# Side-chain substitutions in a minibinder against an ABM domain-containing protein

The binder covered a largely helical surface of its target, an ABM domain-containing protein, together with adjoining loops and a hydrophobic patch on the strands. Nothing was measured at the bench: all structures and effects on binding were computed.

Target sequence: MILIVVKWPVRPEFDDRWPELVREFTEAVRAEPGNVFFEWSRSVEEPHTWVLVEGFADAEAGSVHTASEHFRKAIGEMPDWVSATPSIMYVDSPDLAGWGPMGEVQPRG

Starting binder, 90 residues: QRLSRRQRRRAARSARTGRRAYRRFRRLARRMQRRGVDLAEVFRAFGIEARSPDEGLFFFLIRMHNRGYTPEEALDRFEAQLEREYRRLQ

Backbone model:
Amino acid sequence: MILIVVKWPVRPEFDDRWPELVREFTEAVRAEPGNVFFEWSRSVEEPHTWVLVEGFADAEAGSVHTASEHFRKAIGEMPDWVSATPSIMYVDSPDLAGWGPMGEVQPRG
Amino acid sequence: QRLSRRQRRRAARSARTGRRAYRRFRRLARRMQRRGVDLAEVFRAFGIEARSPDEGLFFFLIRMHNRGYTPEEALDRFEAQLEREYRRLQ
């Protein structure tokens, strides 16, 4: 599985609107046959920073993603919305199975 | 997942483009590696430090989108760089 993590430093004026701004892009990525997950979270440690966690089935799926028109459109729009160049990690490992339960923690009944 | 018919059609077209780009890359890379071309040097010519060919392609397509290239145009430039590296080895 391919795991991608991106830190998006968003300009303060766009921070509260970020879910709306990326909605179409997010929906298009989740429509890709090889997308496993594509999830945005706001950082509590870094002001105005959104963390994107992406899963793709394999390297071919990763190329489908980066070759897509919806990706090209998003990359063209992001410079207007970010305060700095995003940080990115790329991990390709056949041992990655994606999300699974952390059994050590159970909700109290 | 709540996809419209239009969204599904766009996703299908995009997937075909991406699969075609990936398969072309693998054919080019395999041919040129057999001829002794170091793909790491090819990716470095585009400013990319890649730990594998597939990681290299992932970032290459991002880089070329930023420059306004379609996947097909990007791979034409990749192929041209492969040929330059091959000639340098002769």
């Amino acid at each position: 599985m391919i795991l991608i993590v991106v830190k998006w430093p968003v300009r303060p004026e766009f921070d509260d609107r970020w879910p709306e701004l990326v909605r179409e892009f997010t929906e298009a990525v989740r429509a890709e046959p090889g997308n496993v997950f594509f999830e945005w979270s706001r950082s509590v440690e870094e002001p105005h920073t959104w963390v994107l966690v992406e899963g793709f089935a394999d390297a071919e799926a990763g190329s489908v993603h980066t070759a897509s028109e919806h990706f090209r459109k998003a990359i063209g729009e992001m410079p207007d919305w970010v305060s700095a160049t995003p940080s990115i990690m790329y991990v390709d490992s056949p041992d990655l199975a994606g999300w699974g339960p952390m059994g050590e923690v159970q909700p109290r009944g | 997942q709540r996809l419209s018919r239009r969204q599904r059609r766009r996703a299908a077209r995009s997937a075909r483009t991406g699969r075609r780009a990936y398969r072309r890359f693998r054919r080019l890379a395999r041919r040129m590696q057999r001829r002794g071309v170091d793909l790491a040097e090819v990716f470095r010519a585009f400013g990319i430090e890649a730990r594998s060919p597939d990681e290299g392609l992932f970032f290459f397509l991002i880089r070329m989108h930023n420059r306004g290239y379609t996947p097909e145009e990007a791979l034409d430039r990749f192929e041209a760089q492969l040929e330059r590296e091959y000639r340098r080895l002769q």

Each variant was built from, and compared with, the best design so far, called the template. All substitutions were in the binder.

## 1. F58→Y

F58, in binder helix 3, packed against target I4, G62, T66 and Y90. The predictions suggested that F58→Y left affinity about where it was. Tyrosine kept those contacts and also reached target H65, so the site appeared to accept a hydroxyl on the ring without rewarding it.

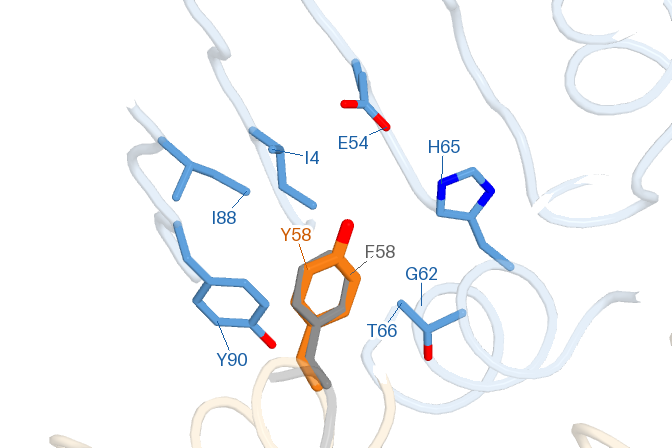
F58→Y, with the old side chain in gray, the new one in orange, and target residues including I4, G62, H65, T66 and Y90 in blue. Dashes in these pictures mark polar contacts in a single prediction; a bond that most other predictions lack is treated as absent in the text.

## 2. G18→M

G18, in binder helix 1, only grazed target S63, V64 and A67. The G18→M substitution sharply reduced predicted affinity. No reliable binding pose emerged, possibly because a long side chain had no room so close to the target helix.

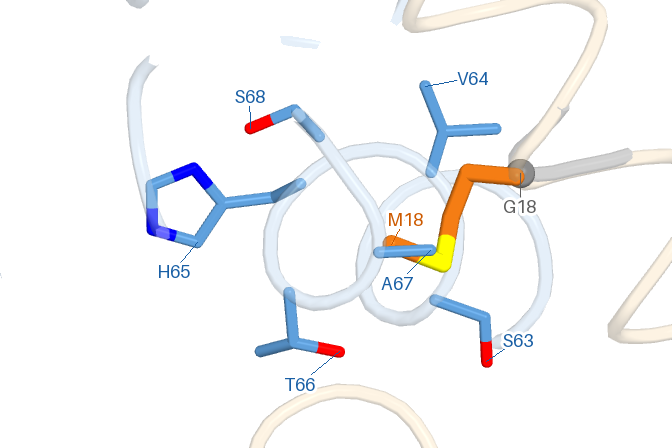
G18→M laid onto the template's pose, near target S63, V64 and A67.

## 3. F58→M

The ring of binder F58 lay between target strand residues I4 and Y90 and helix residues G62 and T66. F58→M was a large loss for modelled binding. The variant could not be placed with confidence. Methionine is hydrophobic but flexible, and probably could not reproduce the packing of a flat, rigid ring.

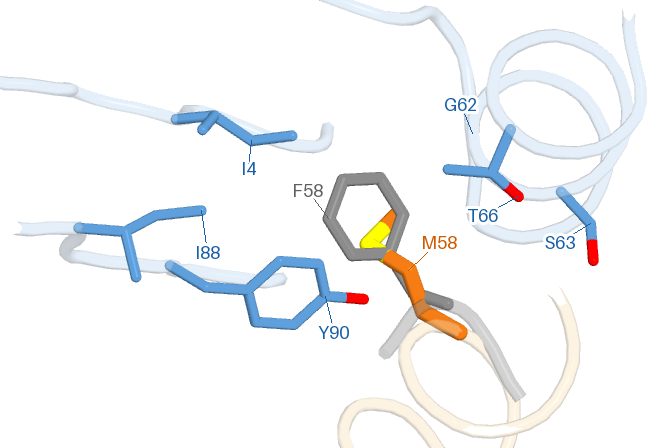
F58→M among target I4, G62, T66 and Y90.

## 4. E55→T

E55, in binder helix 3, rested against target Y90. With E55→T in the binder, predicted binding worsened greatly. The arrangement of the complex became uncertain. Short, β-branched threonine may have failed to reach the tyrosine, and it also suits a helix less well than glutamate.

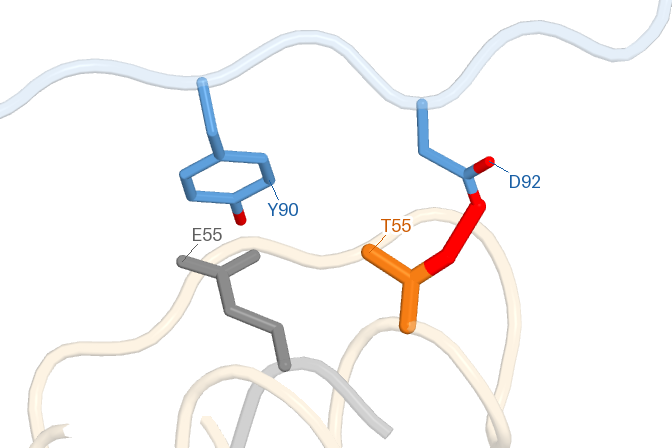
E55→T beside target Y90 and D92.

## 5. L61→R

L61, in binder helix 3, contacted target T66. The L61→R variant was predicted to bind far less strongly than the template. It yielded no dependable pose. A likely cost was putting a charged group where leucine had offered a nonpolar surface to the target helix.

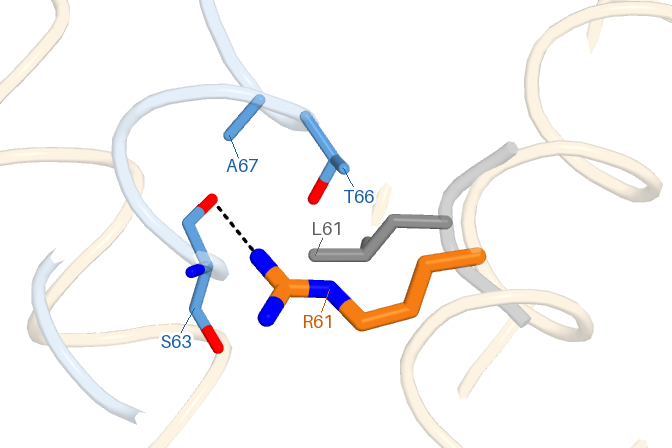
L61→R with target S63, T66 and A67.

## 6. D54→V

D54, early in binder helix 3, touched target A59 and lay near the like charge of target D92. The D54→V form performed worse than the template in the predictions.

Valine kept the contact with target A59 and removed the charge pairing. Elsewhere, binder R10 gained a salt bridge to target E69, and binder H65 and the backbone of binder Y69 gained hydrogen bonds to target R72. These changes did not explain the decline. Aspartate often stabilizes the first turn of a helix, a role valine may have filled poorly.

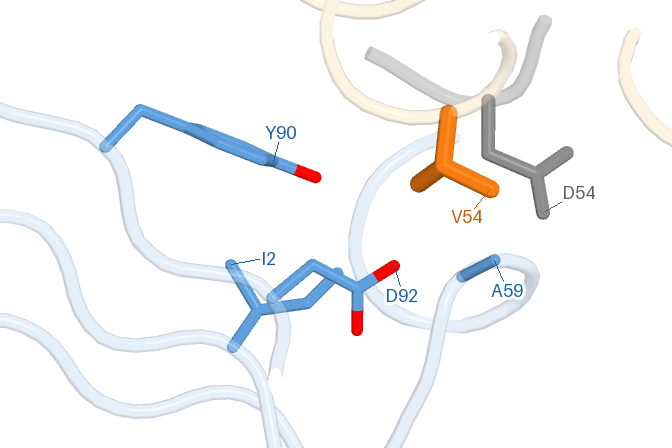
D54→V near target A59, Y90 and D92.

## 7. F58→V

Binder F58 spanned target I4, G62, T66 and Y90. In the model, F58→V appeared to leave affinity much lower. No well-defined complex resulted, and valine was presumably too short to fill the space the ring had occupied.

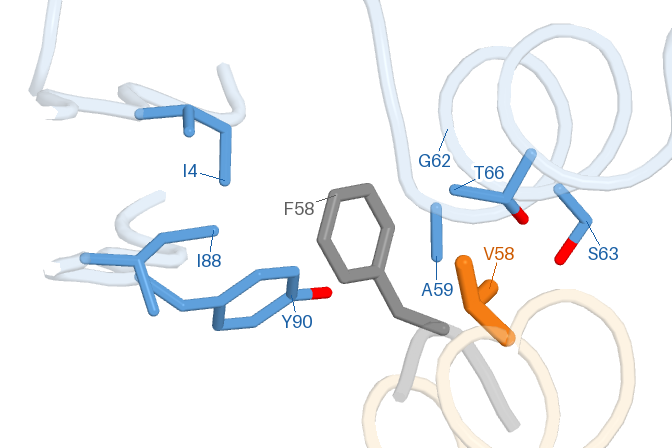
F58→V superimposed on the template's pose, with target I4, G62, T66 and Y90.

## 8. F59→R

F59, in binder helix 3, covered target strand residues I88 and Y90. The F59→R substitution greatly reduced computed affinity. The binder's position was left unresolved. Charged arginine was probably a poor partner for this hydrophobic patch.

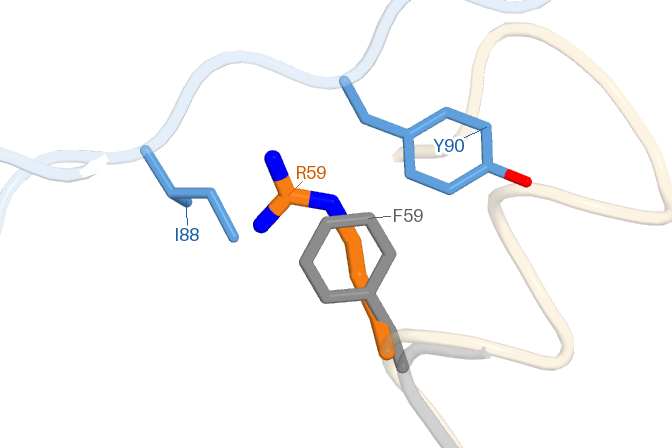
F59→R with target I88 and Y90.

## 9. I62→L

I62, in binder helix 3, sat against target T66 and F71. I62→L was predicted to be roughly binding-neutral. Leucine kept target F71 and exchanged T66 for I75, while binder L61 also lost its contact with target T66. One hydrophobic arrangement seemed to replace another of similar value.

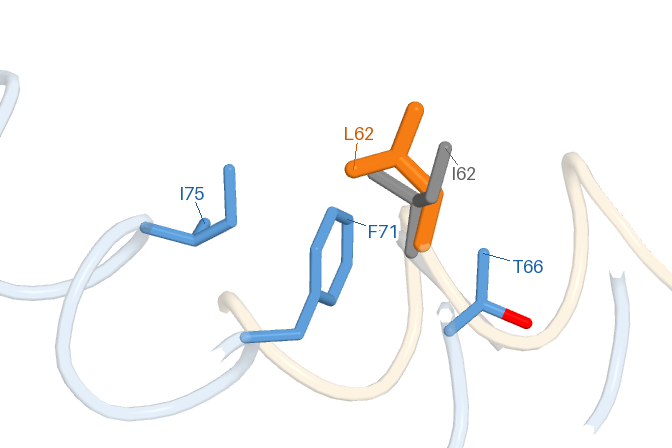
I62→L alongside target T66, F71 and I75.

## 10. E55→W

Binder E55 leaned on target Y90. With E55→W in the binder, modelled binding deteriorated severely. No trustworthy pose was obtained. Tryptophan may have been too bulky; taken with the threonine result, this suggested a need for glutamate's slender shape, its charge, or both.

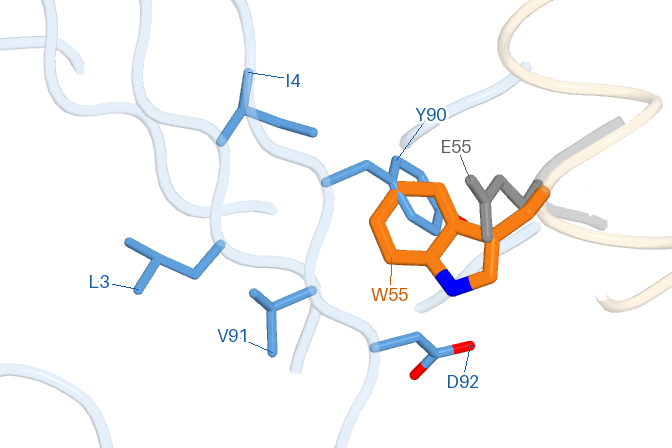
E55→W laid onto the template's pose, near target I4, Y90 and D92.

## 11. N66→A

N66, late in binder helix 3, made only marginal contact with target I75. The N66→A variant was predicted to bind far more strongly than the template, and it became the new template.

Alanine likewise only brushed target I75, and binder S14 lost its contact with target S68, so the contacts did not account for the gain. Alanine may have stabilized the helix or spared the cost of placing a polar amide beside a hydrophobic residue.

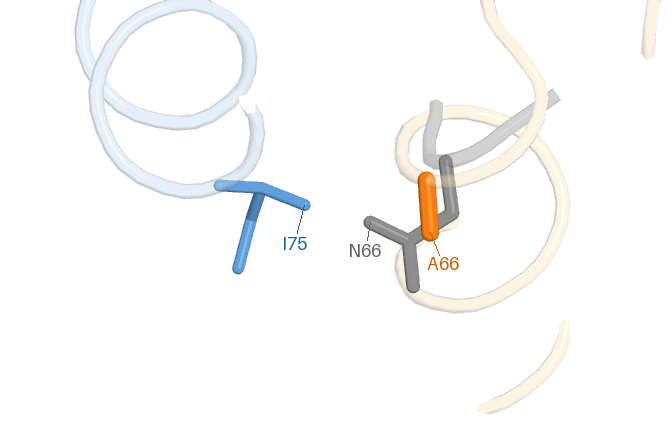
N66→A next to target I75.

## 12. F58→V

In the template carrying A66, binder F58 still packed against target I4, G62, T66 and Y90. The F58→V form was computed to perform far worse than this template. Its placement was again uncertain, suggesting that the gain at binder position 66 could not offset losing the ring.

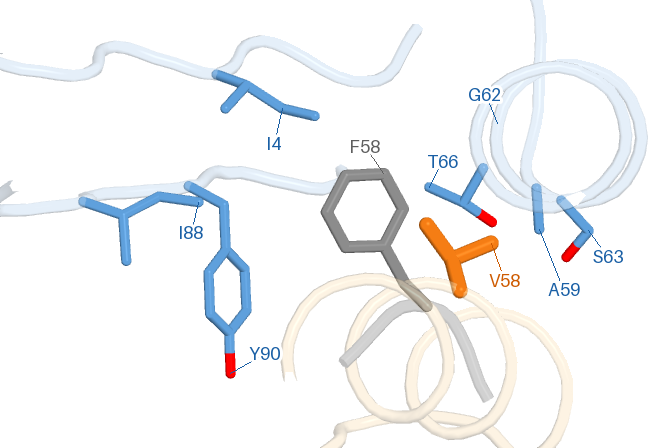
F58→V among target I4, G62, T66, I88 and Y90.

## 13. A15→E

A15, in binder helix 1, touched target loop residue P33. A15→E seemed to leave predicted affinity essentially unchanged. Glutamate kept that contact and added target V64, while binder D54 no longer lay close to target D92. The carboxylate could probably remain in solvent, at little cost or benefit.

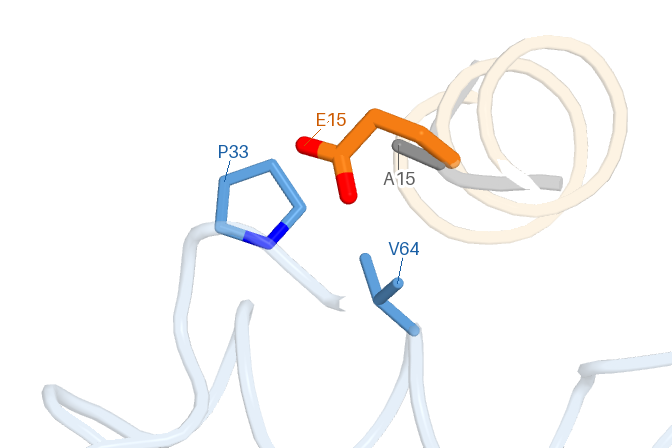
A15→E with target P33 and V64.

## 14. R51→Y

R51, in the binder loop before helix 3, hydrogen-bonded to the backbone of target Y90. The R51→Y substitution reduced predicted affinity. Tyrosine made no consistent contact with the target, and binder I62 lost its packing against target T66. Arginine's long reach and hydrogen-bond donors probably helped tether the loop to the target strand.

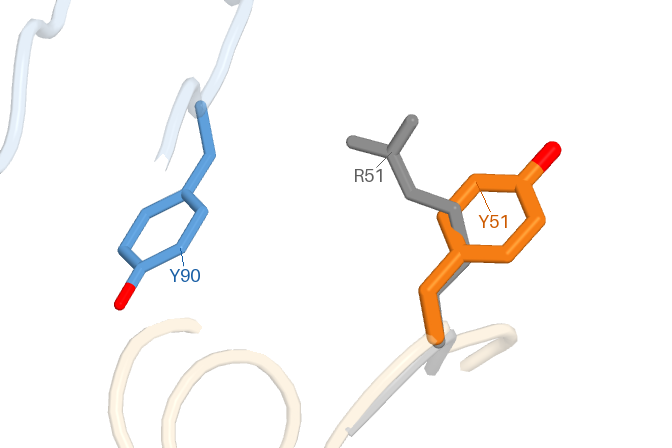
R51→Y near target Y90.

## 15. H65→L

H65, in binder helix 3, hydrogen-bonded to the backbone of target T66 and lay against target R72. H65→L was about neutral for modelled binding. Leucine gave up the hydrogen bond and contacted target A67 and R72, while binder L61 gained target S63. The added packing may have compensated, or the bond may have contributed little.

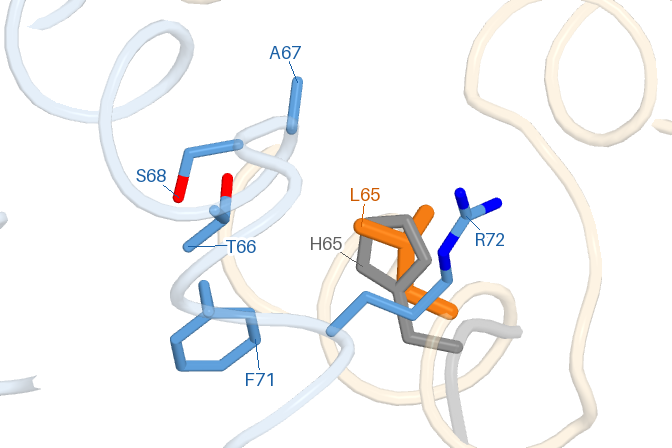
H65→L beside target T66, A67 and R72.

## 16. A11→V

A11, in binder helix 1, contacted target A31. With A11→V in the binder, predicted binding improved, and the substitution joined N66→A in the template.

Valine reached target A28, E32 and H70 as well as A31, and its branched side chain probably filled a shallow recess that alanine had left open. Binder L3 and L57 also gained contacts with target E27 and S63, respectively, and binder S14 hydrogen-bonded to the backbone of target E69. Binder D54 was no longer near target D92.

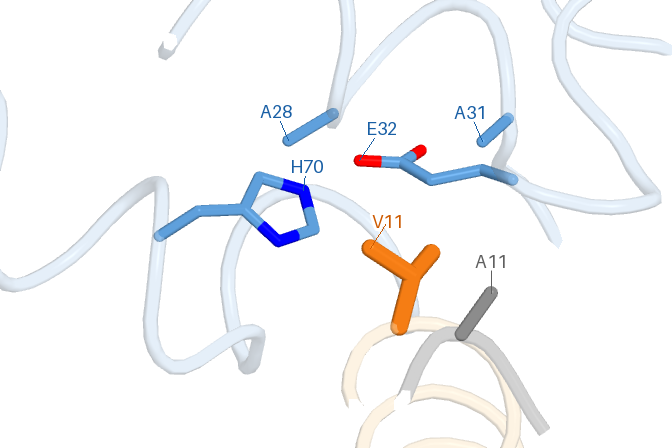
A11→V among target A28, A31, E32 and H70.

## 17. H65→E

In the updated template, binder H65 hydrogen-bonded to the backbone of target T66 and touched target F71 and R72. The H65→E variant was expected to bind about as strongly as the template. Glutamate retained only the packing against target R72, and binder L57 lost target S63. No salt bridge appeared, although general attraction to the arginine may have balanced the lost contacts.

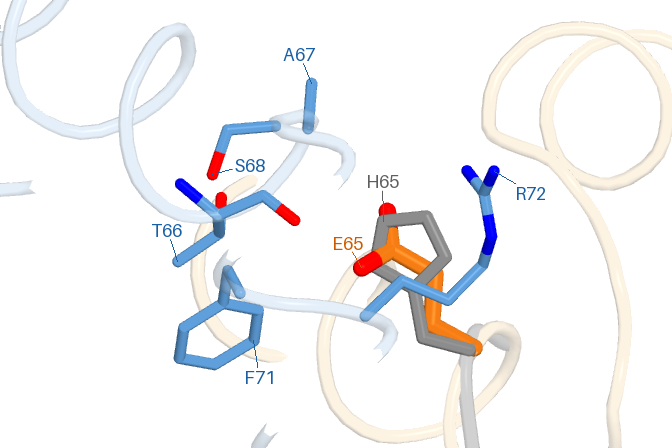
H65→E with target T66, F71 and R72.

## 18. H65→A

Binder H65 still lay against target F71 and R72 and bonded to the backbone of target T66. The H65→A form was predicted to perform better than the template, and it was carried forward.

Alanine kept the contacts with target F71 and R72 without the hydrogen bond, while binder L61 shifted from target A67 to S63. Since leucine and glutamate had also shed that bond without penalty, it appeared dispensable. A small, helix-favoring residue may have let helix 3 settle more comfortably against the target.

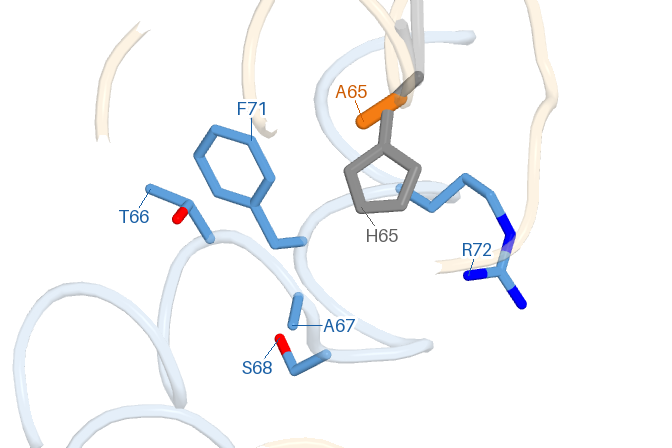
H65→A beside target T66, F71 and R72.

## The best design and what the target favored

The best design carried A11→V/H65→A/N66→A. It was predicted to bind far better than the starting design, and its interface was modelled with confidence.

Final sequence: QRLSRRQRRRVARSARTGRRAYRRFRRLARRMQRRGVDLAEVFRAFGIEARSPDEGLFFFLIRMAARGYTPEEALDRFEAQLEREYRRLQ

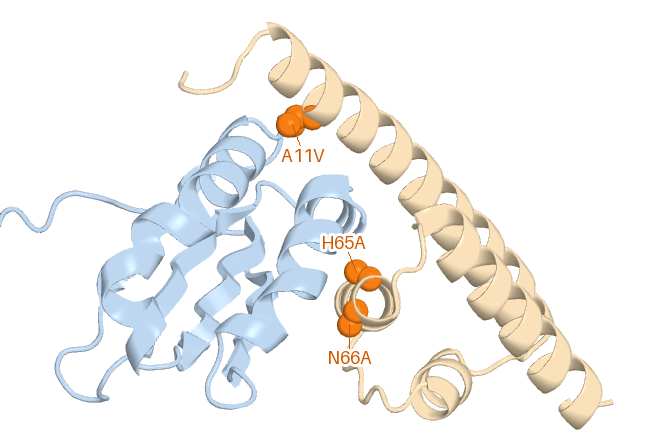
The final complex, with the target in pale blue, the binder in pale orange, and the side chains from A11→V/H65→A/N66→A as orange spheres.

The predictions favored a hydrophobic face on binder helix 3: an aromatic ring at 58 between target I4, G62, T66 and Y90, phenylalanine at 59 over target I88 and Y90, leucine at 61, and isoleucine or leucine at 62 against target F71. Around this core, they preferred keeping binder R51, D54 and E55, with alanine at 65 and 66. On helix 1 they favored valine at 11 and glycine at 18, while position 15 accepted alanine or glutamate.

They disfavored arginine at 59 or 61, a nonaromatic residue at 58, methionine at 18, threonine or tryptophan at 55, valine at 54 and tyrosine at 51. Side chains that suited both the available space and the helix appeared to matter more than added contacts alone.